A lone tryptophan marked the binding site on this target, a putative quinol monooxygenase from Micromonosporaceae. It sat on a strand of mostly charged and polar residues, beside helices that contributed several hydrophobic side chains.

The target sequence was: MPSYTVIAHYRTTEADARTVREVLSRHAAASAAEPGCVTFTAHQHADDPTRFVLYEVYADEAAFADHRATPHFRDNIEGIVVPLLLERTWTALSKIEPTAPR

The starting binder was a nanobody (VHH): QVQLQESGGGLVQAGGSLRLSCAASGQTSLVLSMGWFRQAPGKEREFVALIQLRIGITYYADSVQGRFTISRDNAETTVYLQMNSLKPEDTAVYYCAASEYTDQRSPGFYPYWGQGTQVTVSS

A model of the two together, with the target as the first chain:
Amino acid sequence: MPSYTVIAHYRTTEADARTVREVLSRHAAASAAEPGCVTFTAHQHADDPTRFVLYEVYADEAAFADHRATPHFRDNIEGIVVPLLLERTWTALSKIEPTAPR
Amino acid sequence: QVQLQESGGGLVQAGGSLRLSCAASGQTSLVLSMGWFRQAPGKEREFVALIQLRIGITYYADSVQGRFTISRDNAETTVYLQMNSLKPEDTAVYYCAASEYTDQRSPGFYPYWGQGTQVTVSS
């Protein structure tokens, strides 16, 4: 089954960066526990505390849709993070599998 | 939930101007960008312009660059499309759209849509 990968980019203000970081930490934990979520990691830019990258892998696109319908998505992302964001983008990706070593 | 209300469409001669408005209401704290799309008869809905509401950055389709200007009201979640130097090929239903993302040009990233307003440009 092909997995469904999402890279999300967030930018907030200096004043809100700590709040976004803290919410993303607990959101990543809740998201990683979803049955259809393979990986969910959140990252802050090494040189810009206002910028974050979320790396998300789901079993399929339907599992990504389920993720967006969860209480933790509503409470964390819609309820807290999005109102604090200046920029928000995302891209869906397909993994390029490495060749097996010979 | 976000509701969008467009106004300002109509009939205008080629070379003329119109200004469209779109007001958003409801959960507007979730809206990070607003934009305009248009659909001519028998064609797919196409991107026209968008504005990132928090920082004011704008993007335009190549076909309208230099003729159309998108802007926002600082006090309200309202956007405007100033359409100058109108051509018959600008004839379409114009739709306001709102997104929880900031730089998306695809209709699929816009969960909130207005009813549409007709713009007709006669030669």

All structures and binding effects described here were computed, and only experiments could confirm them. Residues were numbered sequentially along each chain, not by an antibody scheme.

All three of the nanobody's binding loops met the target. In CDR1, S29, L30 and L32 lay against the target's E78, V82, P83 and R88. In CDR2, R54 and I55 reached the target between P83 and E87, while CDR3 followed the target strand as far as the tryptophan, W90. Each candidate was made from the best design so far, called the template, and compared with it.

## Candidate 1: I55T

Think of I55T as a predicted upgrade to binding. In CDR2, isoleucine had packed against the target's E87, whereas the smaller threonine rested on neighbouring L86. The binder's R54 also gained packing against target P83. Removing a hydrophobic group from beside a glutamate may have let the loop settle more comfortably. This candidate became the template.

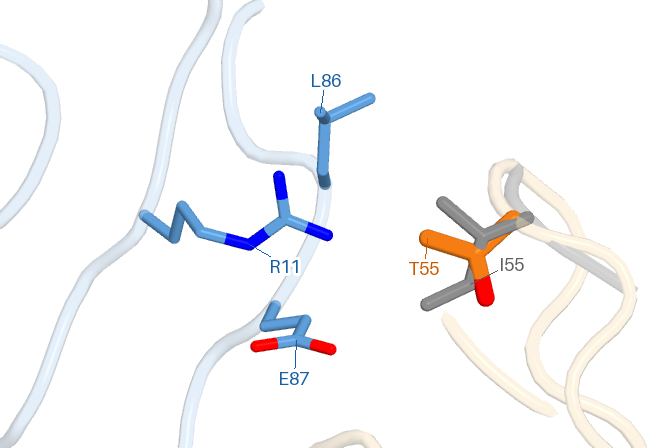
I55T is shown with the old side chain in gray, the new one in orange, and target residues R11, L86 and E87 in blue. Throughout, dashed lines are the polar contacts of just the one model drawn; some don't hold up in repeat predictions, and the text doesn't count them.

## Candidate 2: Q52R, E100D, Y101T, D103R

For Q52R, E100D, Y101T and D103R together, the computed effect was strongly unfavorable for binding. The candidate could not be placed reliably on the target. In the template's CDR3, E100 had formed a salt bridge with target R88, and D103 had touched target T89. Binder Y101 had hydrogen-bonded to target R68 and covered R88, T89 and W90, while Q52 in CDR2 only grazed the strand. Shortening two contact residues and adding arginines near an arginine-bearing surface were both plausible costs. The template was kept.

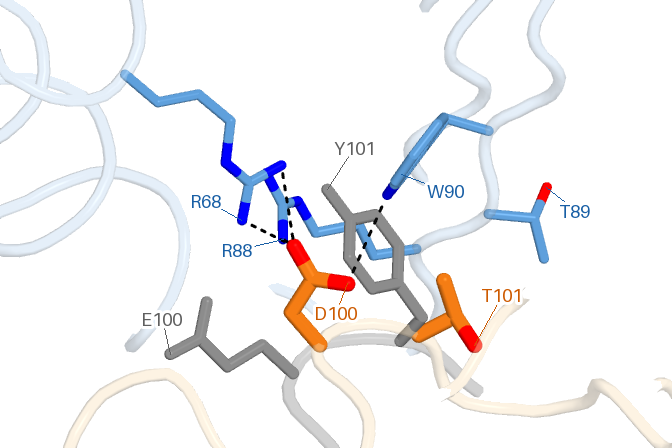
E100D and Y101T are shown with target residues R68, R88, T89 and W90.

## Candidate 3: S29V, L32F, E100I, Y101L

It would seem that S29V, L32F, E100I and Y101L left predicted affinity lower. In CDR1, V29 packed against target P83, and F32 spread over target V82 and L85 through R88. In CDR3, however, I100 traded the salt bridge with target R88 for contact with W90, and L101 kept the tyrosine's packing partners without its hydrogen bond to target R68. Binder L30 also lost target V82, and binder R54 lost target P83. The added hydrophobic contact apparently could not repay these losses, and the mutations were dropped.

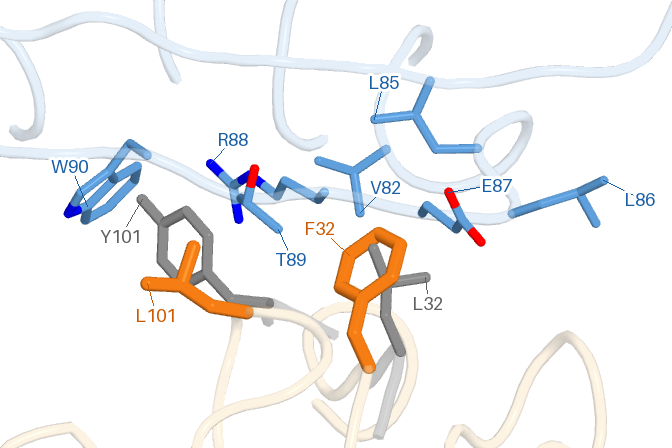
L32F and Y101L are shown with target V82 and the stretch from L85 to W90.

## Candidate 4: Q52R, T55R, Y101W, S106G

The set Q52R, T55R, Y101W and S106G amounted to a large downgrade in modelled binding. R52 gained a salt bridge with target E87 and a hydrogen bond to the L86 backbone, but came close to the target's like-charged R11. R55 still lay against target L86, and position 106 made no lasting contact either way. W101 kept target T89 and W90 but lost R68 and R88. Repulsion or the loss of the tyrosine may have outweighed the new bonds, and the template stood.

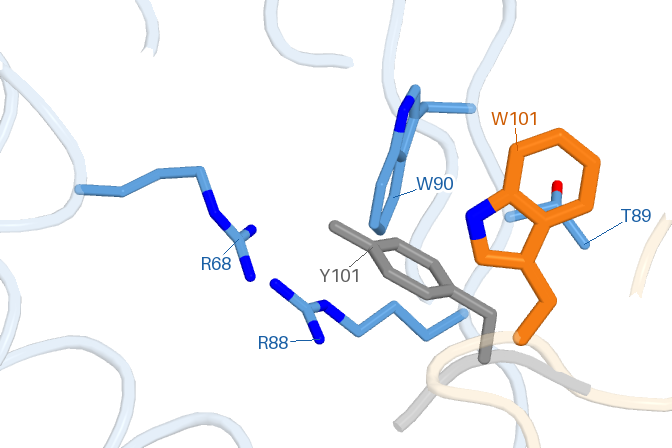
Y101W is shown with target residues R68, R88, T89 and W90.

## Candidate 5: L30K, R54L, E100L, D103R

The predicted effect of L30K, R54L, E100L and D103R was highly unfavorable, and no dependable binding pose emerged. In the template, R54 had hydrogen-bonded to the target backbone at V82, P83 and L85. Leucine side chains could supply neither those bonds nor the salt bridge of binder E100, and lysine put a charge where binder L30 had met target V82. Any of these changes, or the charge reversal beside target T89, could have contributed. None was kept.

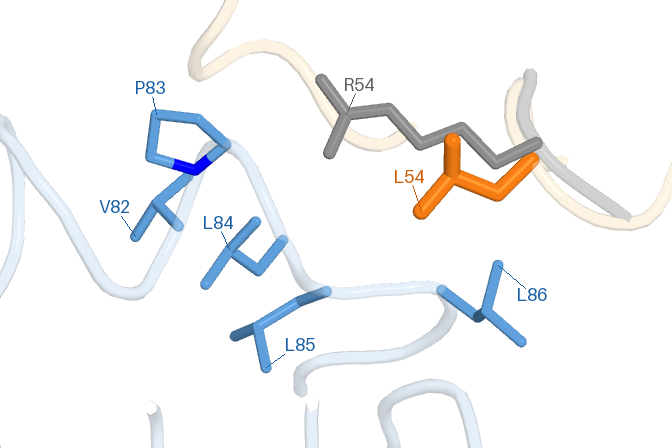
R54L is shown laid onto the earlier design's pose, with target residues V82 through L86.

## Candidate 6: S29G, L32V, Q52S, R54S

S29G, L32V, Q52S and R54S appeared to leave computed affinity far lower, with the binding pose unresolved. Every mutation shortened a side chain. Binder S29 and Q52 had only brushed the target, so the likelier losses were L32's packing against target V82 and R88 and R54's bonds to the target backbone. The template was unchanged.

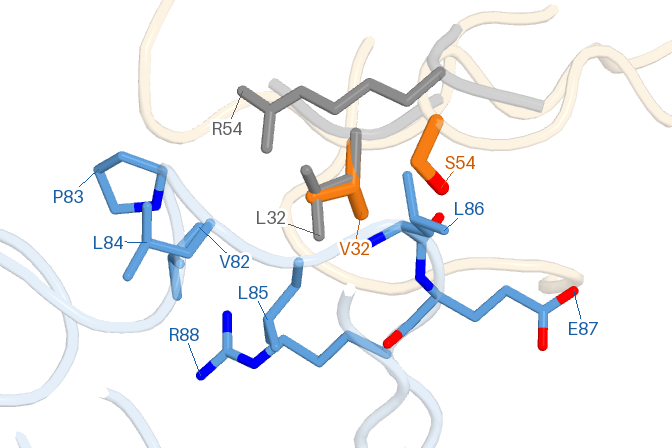
R54S and L32V are shown laid onto the earlier design's pose, with target residues V82 through R88.

## Candidate 7: Y101G

Think of Y101G as a downgrade to predicted binding. Glycine only skimmed target R88 and W90, giving up the tyrosine's packing along the strand and its hydrogen bond to target R68. Binder L30 and D103 also lost their contacts with target V82 and T89, respectively. This single mutation suggested that the side chain at 101 helped seat the nanobody, and the template kept its tyrosine.

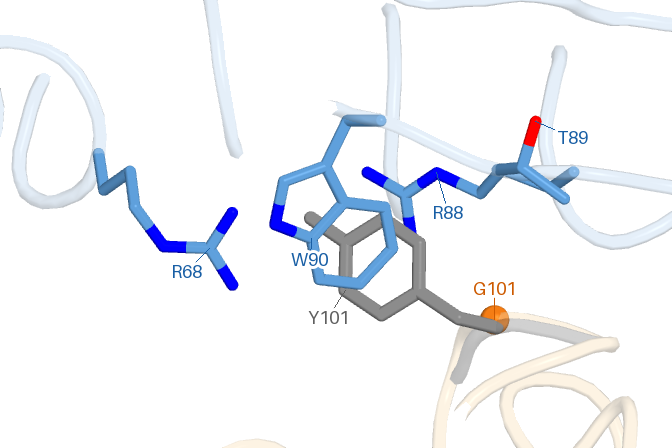
Y101G is shown with target residues R68, R88, T89 and W90.

## Candidate 8: S29D, R54D, I57Y, Y101P

With S29D, R54D, I57Y and Y101P, the modelled effect on binding was severely unfavorable, and the complex had no trustworthy arrangement. Binder S29 and I57 had made only marginal contact. Aspartate at 54 could not donate arginine's hydrogen bonds to the target backbone, while proline at 101 removed the aromatic ring and may have distorted CDR3. The causes could not be separated, and the candidate was set aside.

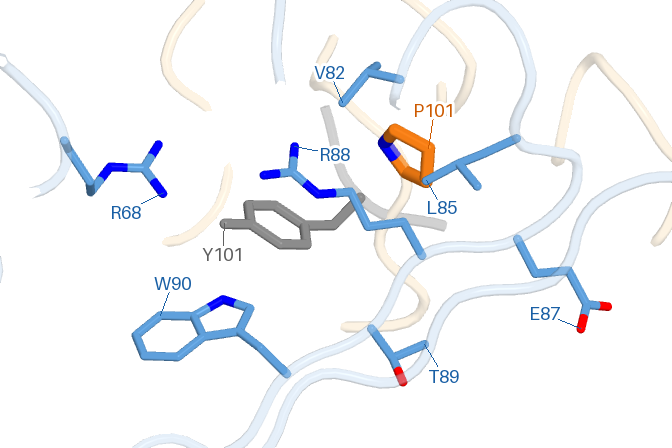
Y101P is shown laid onto the earlier design's pose, with target residues including R68, R88, T89 and W90.

## Candidate 9: Y101N

It would seem that Y101N left expected affinity lower. Asparagine kept contact with target T89 and hydrogen-bonded to the W90 backbone, but lost the bond to R68 and the ring's broader packing. Elsewhere, binder L30 reached target F73, and binder E100 bonded to target W90. Binder R54, meanwhile, lost its bonds to the backbone of target V82 and L85 and its packing against L86. The new contacts seemed to come at CDR2's expense, and the template stayed.

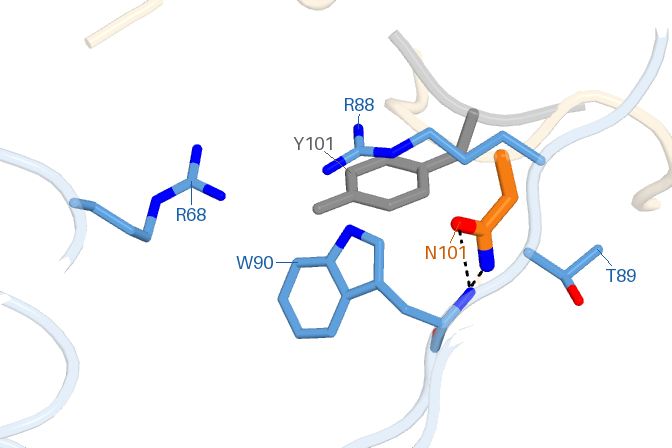
Y101N is shown with target residues R68, R88, T89 and W90.

## Candidate 10: L32M, R54H, Y101N, T102S

Together, L32M, R54H, Y101N and T102S were an upgrade to predicted binding and formed the new template. M32 kept target R88 and exchanged V82 for E87. H54 packed against target V82 and L86 and hydrogen-bonded to the L85 backbone. N101 again bonded to the backbone of target W90, and S102 preserved threonine's hydrogen bonds to the backbone of target R88.

Nearby, binder S29 bonded to target E78, and binder L30 reached target F73. Binder E100 lost its backbone bond to target R88, but gained a bond to W90 and escaped the like charge of E78. Since Y101N alone had hurt, its partners evidently made the difference. Histidine may have suited the shifted interface better than arginine, though no candidate isolated that change.

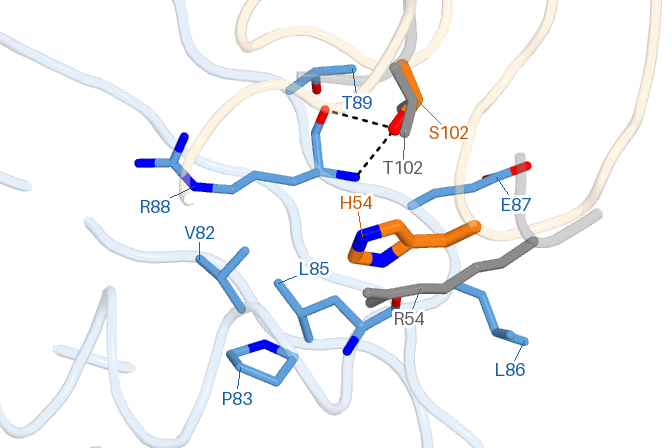
R54H and T102S are shown with target V82, P83 and L85 through T89.

## Candidate 11: P111A

The computed effect of P111A was neutral for binding. Neither proline nor alanine at this CDR3 position held a steady contact with the target, and the loop apparently did not need proline's rigidity. The template retained P111.

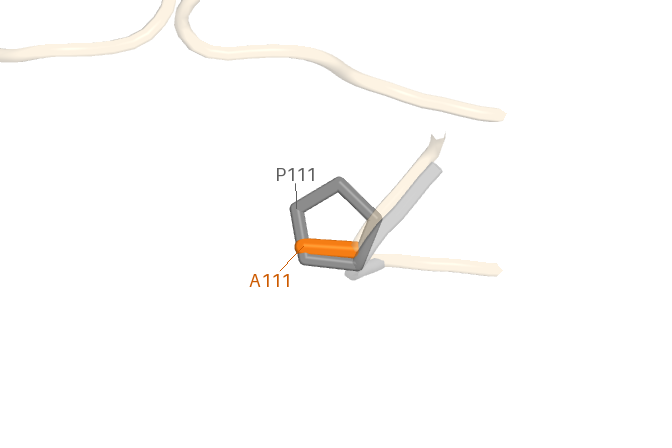
P111A is shown with no target residue close enough to be drawn.

## Candidate 12: L30H

L30H seemed to leave predicted affinity much lower. The CDR1 leucine had nestled against the target's helical residues F73, E78 and V82. Histidine touched only E78, to which it hydrogen-bonded. Binder S29 lost its own bond to target E78, and binder H54 lost target V82. A polar contact was probably poor compensation for hydrophobic packing, and leucine stayed.

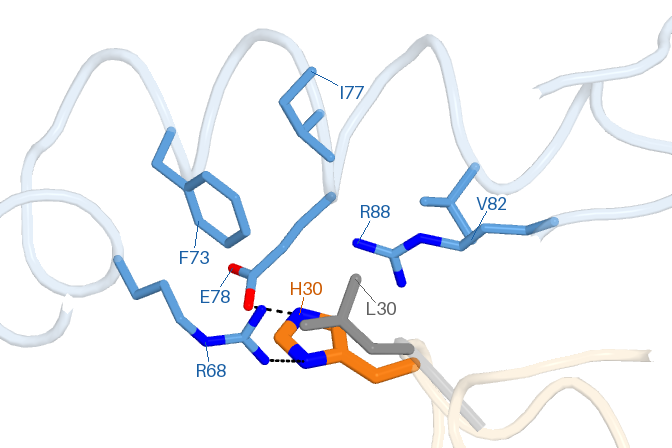
L30H is shown with target residues including F73, I77, E78 and V82.

## Candidate 13: S29R

Think of S29R as a neutral mutation for modelled binding. Serine had hydrogen-bonded to target E78, whereas arginine merely grazed E78 and V82 and formed no salt bridge despite its opposite charge. The serine's bond therefore looked dispensable. With nothing gained, the template kept S29.

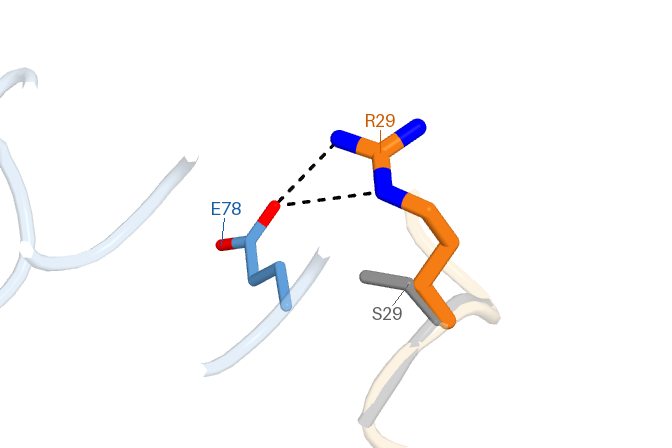
S29R is shown with target residue E78.

## Candidate 14: L30I

For L30I, the predicted effect on binding was sharply unfavorable. Isoleucine kept contact with target E78 but lost F73 and V82, and binder Q27 replaced S29 as a hydrogen-bond partner of that glutamate. Isoleucine matches leucine in size and is also hydrophobic, but it branches closer to the backbone, so the result pointed to shape. The mutation was discarded.

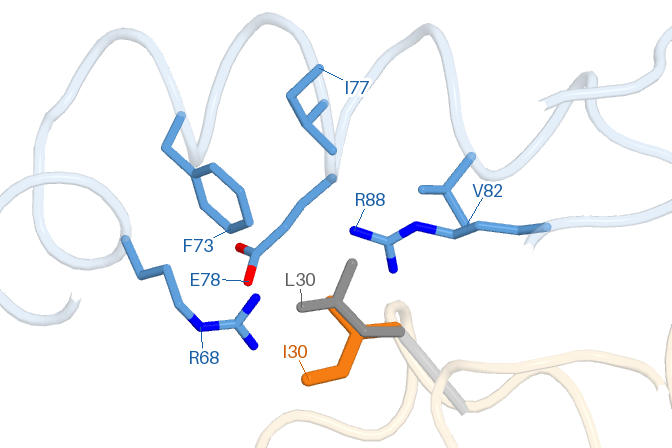
L30I is shown with target residues including F73, I77, E78 and V82.

## Candidate 15: L30Y

It would seem that L30Y left computed affinity far lower. Like histidine, tyrosine touched and hydrogen-bonded to target E78 while giving up F73 and V82. Binder S29 and H54 again lost their contacts with target E78 and V82, respectively. A flat ring presumably could not fit where leucine's forked tip had, and the template was retained.

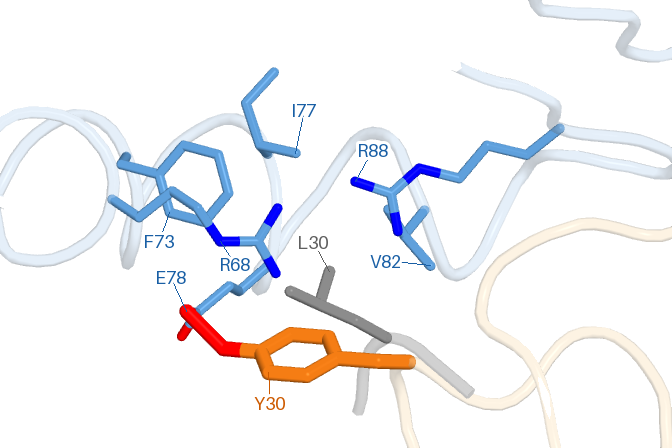
L30Y is shown with target residues including F73, I77, E78 and V82.

## Candidate 16: Y110N

Y110N counted as an upgrade to predicted binding and was carried into the template. Neither residue at this CDR3 position made a persistent contact with the target, so the contacts did not explain the gain.

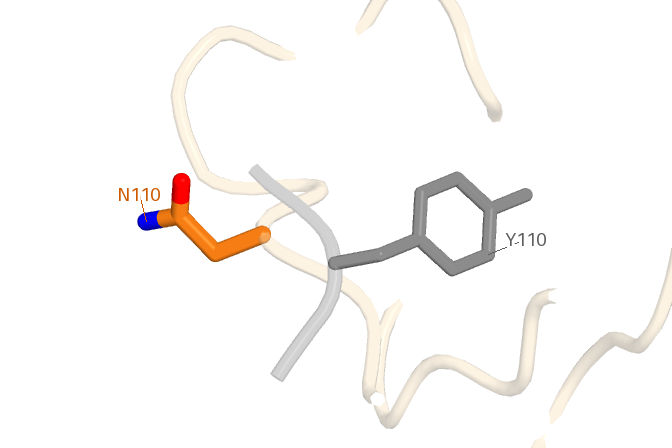
Y110N is shown with no target residue near enough to be drawn.

## Candidate 17: H54I

The modelled effect of H54I was unfavorable for binding. Isoleucine made only glancing contact with target L85, losing histidine's hydrogen bond to that backbone and its packing against V82 and L86. This CDR2 position appeared to need a side chain that could donate a hydrogen bond as well as pack. The template kept H54.

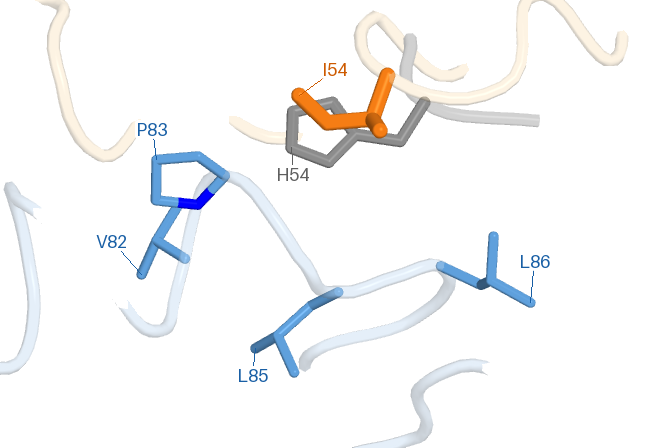
H54I is shown with target residues V82, P83, L85 and L86.

## The resulting design

The best design was candidate 16, which carried L32M, R54H, I55T, Y101N, T102S and Y110N. It was predicted to bind far better than the starting nanobody, and its interface was modelled with confidence.

Its sequence was: QVQLQESGGGLVQAGGSLRLSCAASGQTSLVMSMGWFRQAPGKEREFVALIQLHTGITYYADSVQGRFTISRDNAETTVYLQMNSLKPEDTAVYYCAASENSDQRSPGFNPYWGQGTQVTVSS

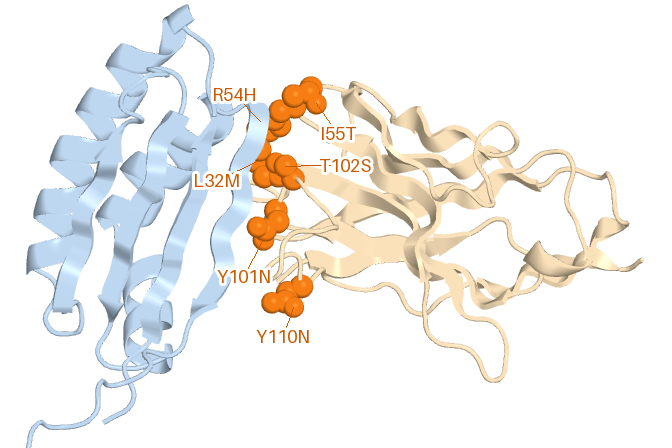
The whole final complex is shown with the target in pale blue, the binder in pale orange, and side chains that differ from the start as orange spheres.

## What this target wanted from a binder

On the helical side, the predictions favored leucine at binder position 30, against target F73, E78 and V82. At binder position 54 they favored a hydrogen-bond donor for the target backbone around L85, first arginine and finally histidine, with a small threonine at 55 against target L86.

Along the strand, the favored design used E100 for salt bridges with target R68 and R88, a small hydroxyl residue at 102 to bond with the R88 backbone, and a flexible hydrophobic residue at 32 against target E87 and R88. These positions were never changed alone, so their individual worth remained uncertain. Binder position 101 did best with a side chain that both packed and hydrogen-bonded: tyrosine, or asparagine when accompanied by M32, H54 and S102. Asparagine at 110 helped without steady contact, while positions 29 and 111 each tolerated a substitution.

The predictions argued against replacing binder L30, even with isoleucine, against a purely hydrophobic residue at 54, and against removing the side chain at 101. They also disfavored every combination that added arginines or stripped several polar contacts at once.